# A nanobody against Corallococcus photoactive yellow protein

An arginine on a loop of the target, photoactive yellow protein from Corallococcus, marked the binding site. It met both acidic side chains and another arginine from the starting nanobody. Nothing was measured in a laboratory: every structure and outcome described here was computed.

Target sequence: MESLDALIQRVDGMSELELDHLPLGMIQLDGQGRILKFNRTEASLARIQAREQIGKNFFYDVAPCTRVRQFFGLFQEGVREKKLYQTFGFVFRFAHGARHVAITLFYSDKTESVWVLVSDKKTPDAR

Starting nanobody: QVQLVESGGGLVQAGDSLRLSCAASGRTSSDLSSGWFRQALGKEREFVAVISSDGGSTYYTDSVKGRFTISRDNAKNTVYLQMNSLKPEDTAVYYCARSYLEPEDFAPDPRDFNYWGQGTQVTVSS

Computed backbone of the complex, before any changes:
Amino acid sequence: MESLDALIQRVDGMSELELDHLPLGMIQLDGQGRILKFNRTEASLARIQAREQIGKNFFYDVAPCTRVRQFFGLFQEGVREKKLYQTFGFVFRFAHGARHVAITLFYSDKTESVWVLVSDKKTPDAR
Amino acid sequence: QVQLVESGGGLVQAGDSLRLSCAASGRTSSDLSSGWFRQALGKEREFVAVISSDGGSTYYTDSVKGRFTISRDNAKNTVYLQMNSLKPEDTAVYYCARSYLEPEDFAPDPRDFNYWGQGTQVTVSS
Repeated sequence: MESLDALIQRVDGMSELELDHLPLGMIQLDGQGRILKFNRTEASLARIQAREQIGKNFFYDVAPCTRVRQFFGLFQEGVREKKLYQTFGFVFRFAHGARHVAITLFYSDKTESVWVLVSDKKTPDAR
Repeated sequence: QVQLVESGGGLVQAGDSLRLSCAASGRTSSDLSSGWFRQALGKEREFVAVISSDGGSTYYTDSVKGRFTISRDNAKNTVYLQMNSLKPEDTAVYYCARSYLEPEDFAPDPRDFNYWGQGTQVTVSS
């Protein structure tokens, strides 16, 4: 797996098929939080259909748990300032259980959009 | 919907110990990070302690380090704050809170928490 820094340099040029083969969740949001792209990796882990999420608002329709300062607030500031690259830990709660993830929010000037990268903290580290 | 109920507050003497409990009810929130905040009369709410969702990471404000311990029992959906060597400056209403954000190595903002309890009064007399 390439580094996160290398990945964010090329995500805007990736096709939906290429996004679907990445081992992490990839969600692209417009400046209002509407979902533009939602890859199959994230849809499978969240147990939802990717196609059905397009056009919905991520913060109000899909993941209301993200409406806190250090997620939705960072998104709003990042869109306003056209600058965002932040990584933090988060817990997504769904009916079957919880996912402990690392979230990266990245604002792309090229597409005027925010990428939400979701990677699982699943590595069993004995230390 | 998550409801948080604090208990264990009261009036104690300086040097005493108290243990606060925060039980969650309603739809489960056992996988959320948890924190304690406090608000003294006439002051803004301030951070005290936070613990990660699995209990593996903790962080404390400097004034309570070595005296207070946050812990959790996920089977009981309860978070605790053990307060030792209490001082009059610890007098405040103590609030528990839960968040979908995992803690970092700095004090979290109250606006990062999704659910709040109603608070329990702790009064430490000299």

Numbering ran sequentially along each chain, without an antibody scheme. The binder's CDR3 loop paired its backbone with a target strand at G89 and V91 and also engaged the arginine, target R69. CDR1 reached target R93, and CDR2 reached target H100. Each candidate was compared with its parent, the best design up to that point. All mutations were in the binder.

## R111W

Binder R111 shared a backbone hydrogen bond with target R69 and lay against it, bringing like charges together. In a word, the predicted effect of R111W was neutral. Tryptophan kept the bond and the packing, while binder D112 gained a hydrogen bond to the target R69 backbone. Removing the repulsion apparently brought no net benefit, and the parent stayed.

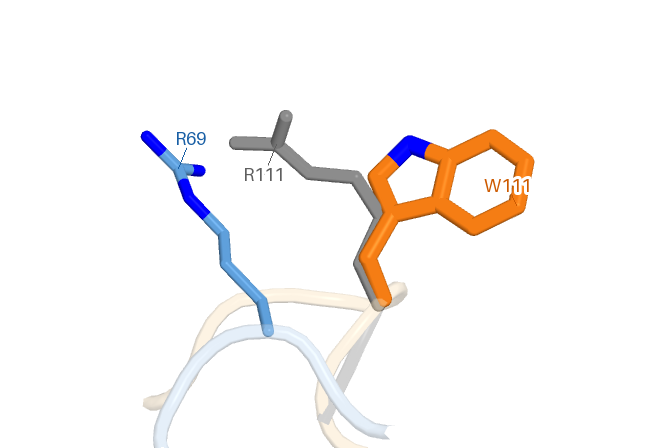
R111W beside target R69, with the old side chain gray, the new one orange and the target blue. Throughout, dashed lines are the polar contacts of just the one model drawn; the text goes by what most predictions agree on, which may be fewer bonds.

## E102D+P103I+F106Y

Binder E102 hydrogen-bonded to the target's G89 backbone and H100 and rested against V91. Binder P103 had no lasting contact, and F106 grazed target Q70. For this candidate, predicted affinity fell sharply. No reliable bound arrangement emerged. Shortening the glutamate may have disturbed the fit along the strand, but its effect could not be separated from the others.

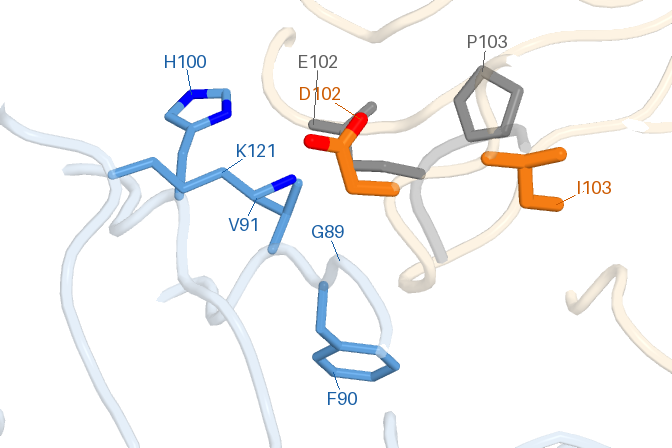
E102D and P103I overlaid on the parent's pose, near target G89, V91 and H100.

## E104D+F113Y

Binder E104 brushed target Q70 and F88, while F113 had no steady partner. In the model, E104D+F113Y made the binder stickier toward the target, and this candidate became the parent. D104 lightly touched target T87, and Y113 target V68. Binder D112 gained a bond to the target R69 backbone, but L101 lost its contact with target V68 and E102 its bond to target H100. These mixed changes did not explain the gain.

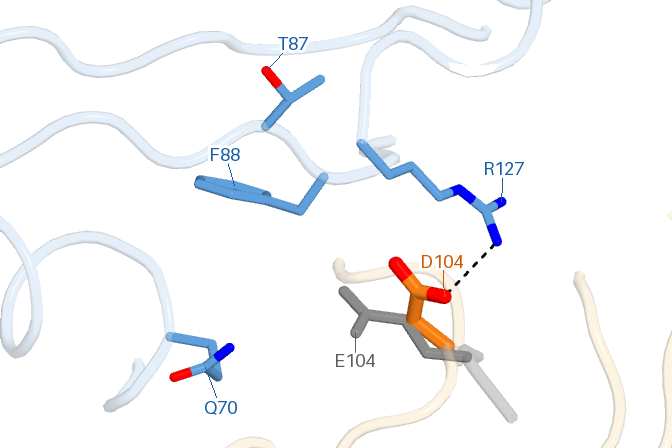
E104D with target Q70, T87 and F88.

## E102D+F106L+R111S

Binder E102 lay along target G89 and V91, F106 against target Q70, and R111 against target R69. Together, the mutations greatly lowered predicted affinity. S111 kept its backbone bond, but L106 only skimmed target Q70. D102 kept its backbone bond and formed a salt bridge with target K121, yet left target V91. Lost packing may have outweighed the new charge pair.

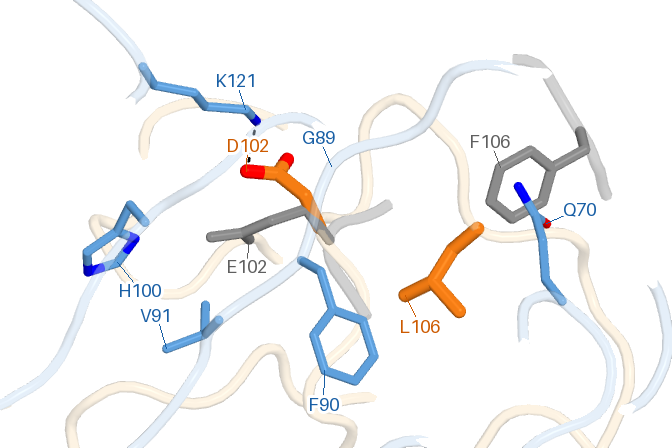
E102D and F106L with target Q70, G89, V91 and K121.

## L101A

Binder L101 nestled against target Q70, F88 and F90. According to the prediction, L101A bound far worse than the parent. The binder could no longer be placed with confidence. Alanine's methyl group was probably too small to cover the aromatic surface that leucine had reached.

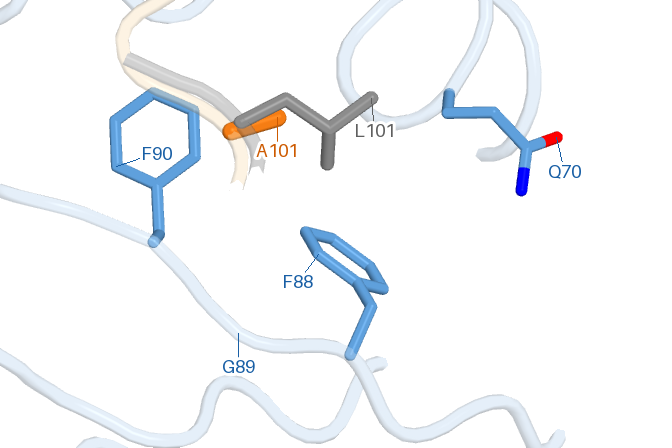
L101A overlaid on the parent's pose, near target Q70, F88 and F90.

## S53W

Binder S53, in CDR2, hydrogen-bonded to target H100. If tested, S53W was expected to come out ahead of the parent, and it was carried forward. Tryptophan traded the bond for packing against the histidine, while contact with target V91 passed from binder E102 to Y100. A broad ring plausibly buried more surface here than a small hydroxyl could.

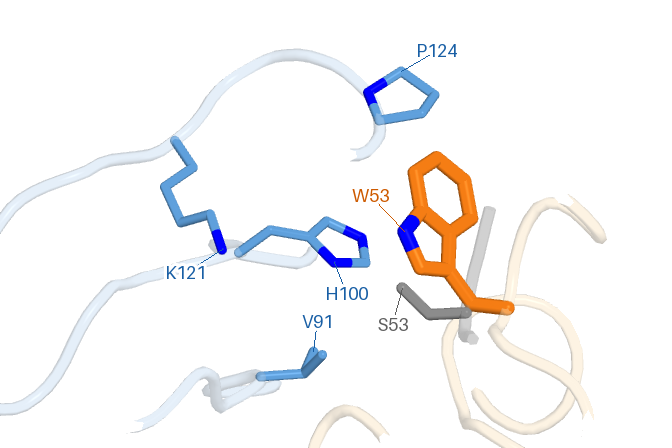
S53W with target V91, H100 and P124.

## P103A+F106Y+A107L

Of these CDR3 residues, only F106 reached the target, glancing off Q70. The predicted verdict, in a word, was better, and all three mutations entered the parent. A103 and Y106 made no lasting contact, and L107 just reached target Q70. However, binder E102 gained packing against target F90 and V91, and D104 formed a salt bridge with target K121, although Y100 lost its packing on target V91. The benefit was probably indirect, through the shape of the loop.

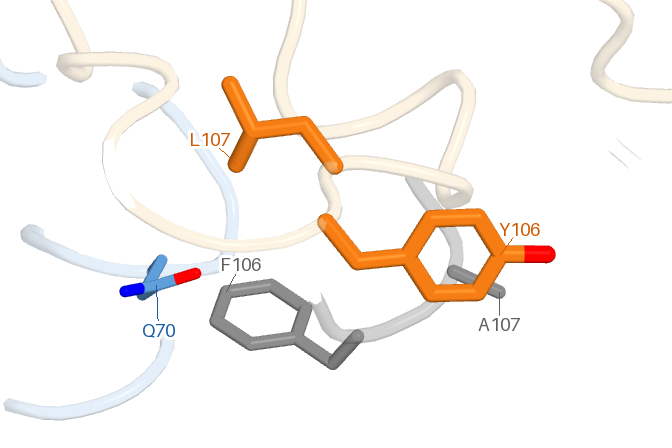
F106Y and A107L near target Q70, with the old binder overlaid on the new pose.

## Y100G

Binder Y100 rested on target C65 and F90 and paired its backbone with target V91. With Y100G, computed affinity dropped steeply. No dependable pose remained. Glycine can still make backbone bonds, so the likely causes were the missing ring and a more flexible loop.

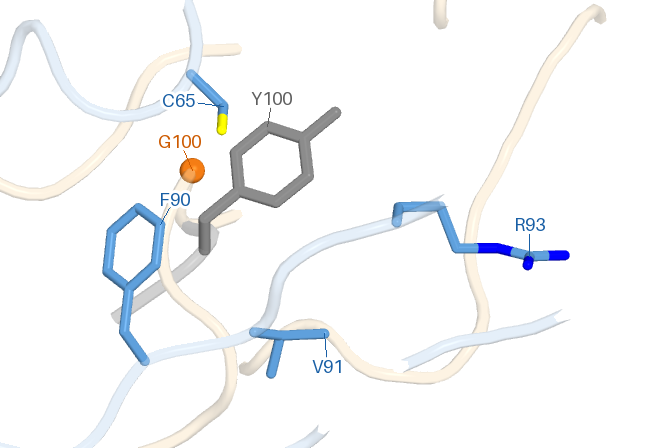
Y100G overlaid on the parent's pose, near target C65, F90 and V91.

## Y100M+L101I+E102W

This binder stretch covered the target strand from F88 to V91, with E102 also bonding to target H100 and K121. The mutations left the modelled binder far less sticky. Its position became uncertain. Losing a ring, moving a branch and replacing an acid with a bulky aromatic could each have spoiled the fit.

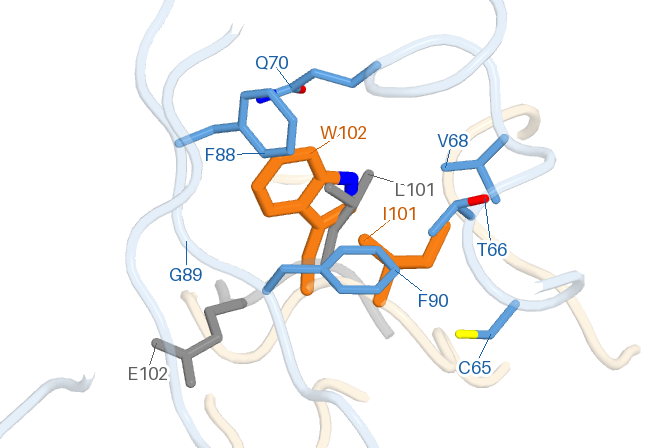
L101I and E102W overlaid on the parent's pose, near target V68, Q70, F88 and F90.

## D31N+R111H+N114Q

Binder D31 formed a salt bridge with target R93 and touched target A98. Binder R111 lay against target R69, and N114 bonded to the target C65 backbone. This combination lowered predicted affinity. N31 lost the salt bridge and H111 retained only its backbone bond, whereas Q114 kept its bond and added contact with target V68. Weaker engagement of the target's arginines was a plausible cause.

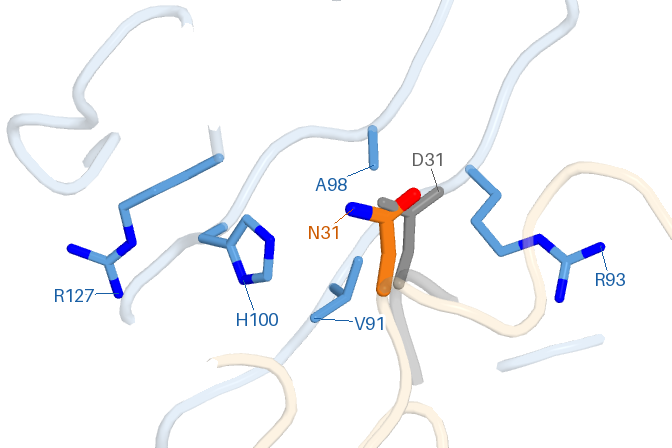
D31N with target R93 and A98.

## W53S+D104E

Binder W53 leaned on target H100 and P124, and D104 paired with target K121. The prediction had this double reversion binding much worse than the parent. E104 preserved the salt bridge, but S53 scarcely reached the histidine. Binder D31 also left target A98, and E102 lost its bridge to target K121. The contacts pointed toward the missing ring, without isolating it.

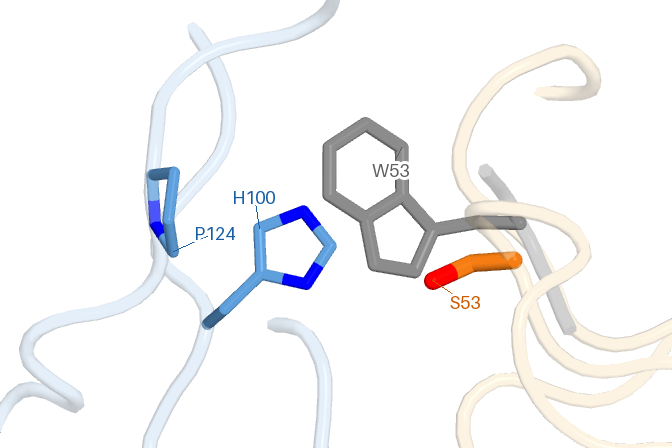
W53S with target H100 and P124.

## W53E

This mutation put an acid in place of the ring covering target H100 and P124. In a test, W53E was expected to finish behind the parent. Glutamate touched and hydrogen-bonded to the histidine but missed the proline, and binder D31 lost contact with target A98. A polar bond apparently could not replace the wider coverage.

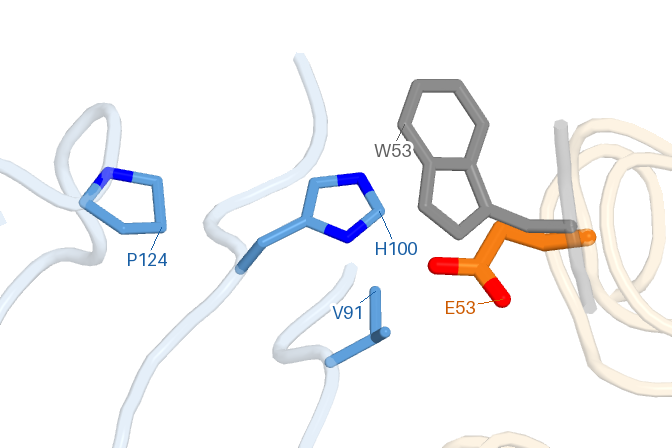
W53E with target V91, H100 and P124.

## D104N+R111K

Binder D104 formed a salt bridge with target K121, while R111 met target R69. The computed outcome, put in one word, was worse. K111 kept the backbone bond and packing, but N104 had no steady partner, and binder E102 slipped off target V91. Since position 111 had earlier tolerated tryptophan, the lost negative charge was the likelier cause.

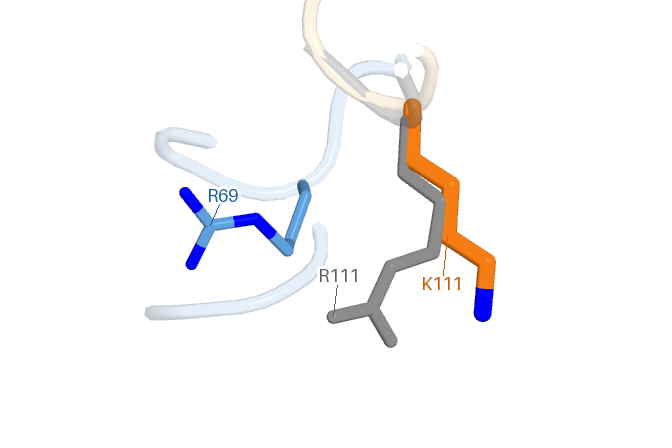
R111K beside target R69.

## D31L+L107Y+D109N

Binder D31 and D109 formed salt bridges with target R93 and R69, respectively, and L107 brushed target Q70. Predicted affinity fell far below the parent's. The model found no convincing complex. Removing acids that faced arginines may have loosened both CDR1 and CDR3, though the larger residue at 107 could also have contributed.

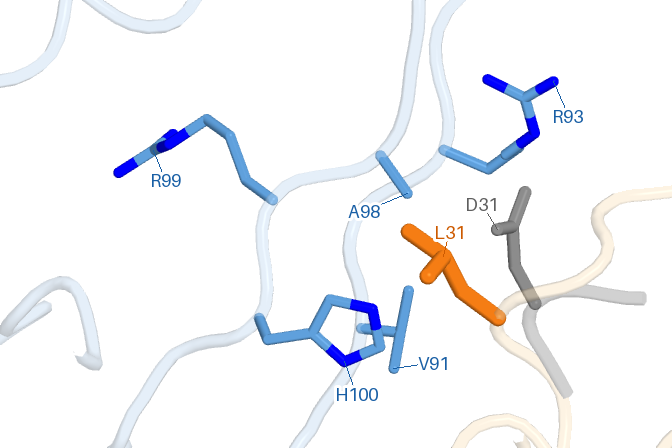
D31L overlaid on the parent's pose, near target R93 and A98.

## W53S+E102P

Binder W53 covered target H100 and P124, while E102 bonded to target G89, H100 and K121. This pair rendered the binder much less sticky in the prediction. No trustworthy pose resulted. Proline has neither a backbone amide hydrogen nor a charge, so it probably disrupted pairing with the strand and compounded the loss of tryptophan.

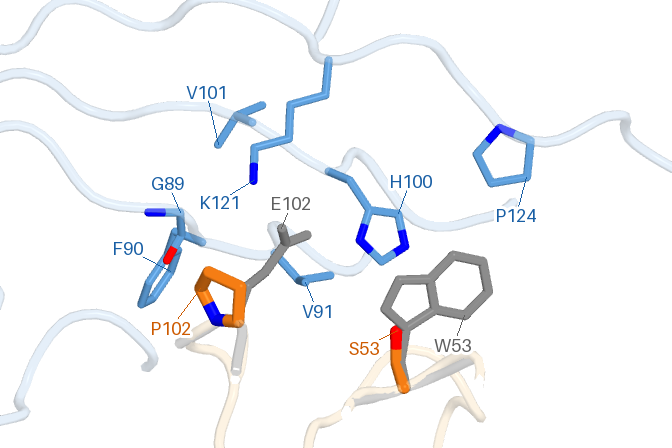
W53S and E102P overlaid on the parent's pose, near target G89, H100, K121 and P124.

## W53H+L107S+D109G

Binder W53 lay on target H100 and P124, L107 grazed target Q70, and D109 paired with target R69. The effect was a large drop in computed affinity. H53 kept only the histidine contact. S107 made a backbone hydrogen bond to target R69, but G109 lost the salt bridge. Binder E102 also lost packing on target F90 and V91 and its bond to target H100, so the damage was probably shared.

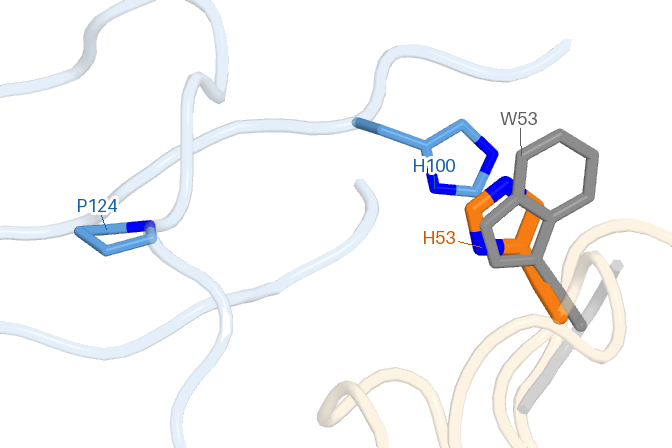
W53H with target H100 and P124.

## W53S

Here the only change removed the binder's ring from target H100 and P124. W53S was predicted to bind far worse than the parent. Serine hardly touched the histidine, and binder D31 and E102 lost their salt bridges to target R93 and K121. New contacts with target V91 and Q70 did not compensate. Tryptophan thus seemed to help position the wider interface.

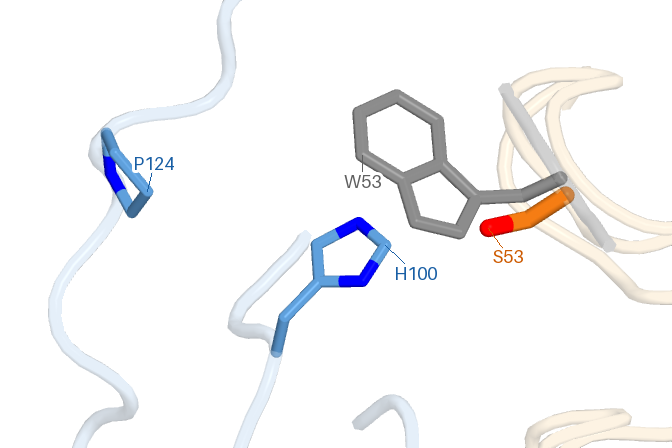
W53S beside target H100 and P124.

## Y100E+E102Y

Binder Y100 touched target C65, F90 and V91, while E102 followed the strand and reached target H100 and K121. If tested, the swap was expected to trail the parent by a wide margin. The binder had no well-defined placement. The exchange probably put a charge on a nonpolar patch while depriving the lysine of an acidic partner.

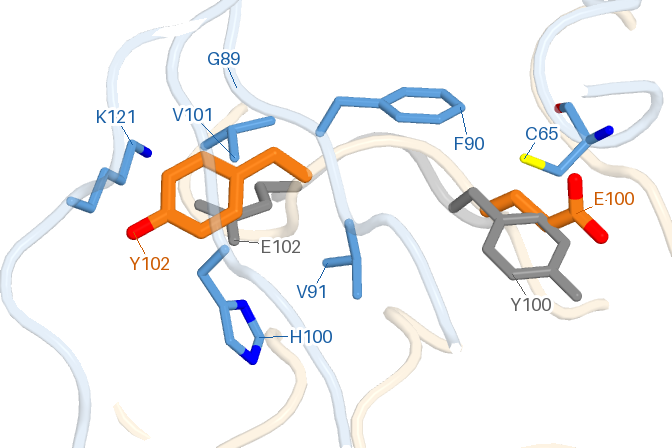
Y100E and E102Y overlaid on the parent's pose, near target C65, F90, H100 and K121.

## The resulting design and the target's preferences

The best design carried S53W+P103A+E104D+F106Y+A107L+F113Y. It was predicted to bind far better than the starting nanobody, with a confidently modelled interface.

Final nanobody: QVQLVESGGGLVQAGDSLRLSCAASGRTSSDLSSGWFRQALGKEREFVAVISWDGGSTYYTDSVKGRFTISRDNAKNTVYLQMNSLKPEDTAVYYCARSYLEADDYLPDPRDYNYWGQGTQVTVSS

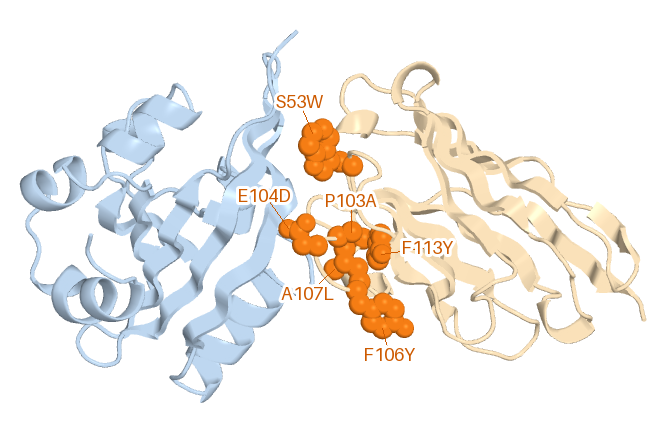
The final complex, with the target pale blue, the binder pale orange and side chains changed from the start as orange spheres.

The predictions favored a CDR3 paired with the target strand, with an aromatic Y100 over target C65 and F90 and a hydrophobic L101 against target F88 and F90. They also favored a long acid at binder position 102, reaching target H100 and K121, although that position was never mutated alone. In CDR2, a broad tryptophan at 53 suited target H100 and P124 better than serine or glutamate did.

Around this core, the favored design set acids against basic residues: binder D31 against target R93, D104 against target K121, and D109 and D112 against target R69. Support for these pairs came only from contacts and combined mutations. Binder position 111 accepted tryptophan, and CDR3 positions with little direct contact offered room for improvement. The predictions argued against shrinking binder residues 53, 100 or 101, swapping the aromatic and the acid along the strand, or neutralizing the acids that faced the target's positive charges.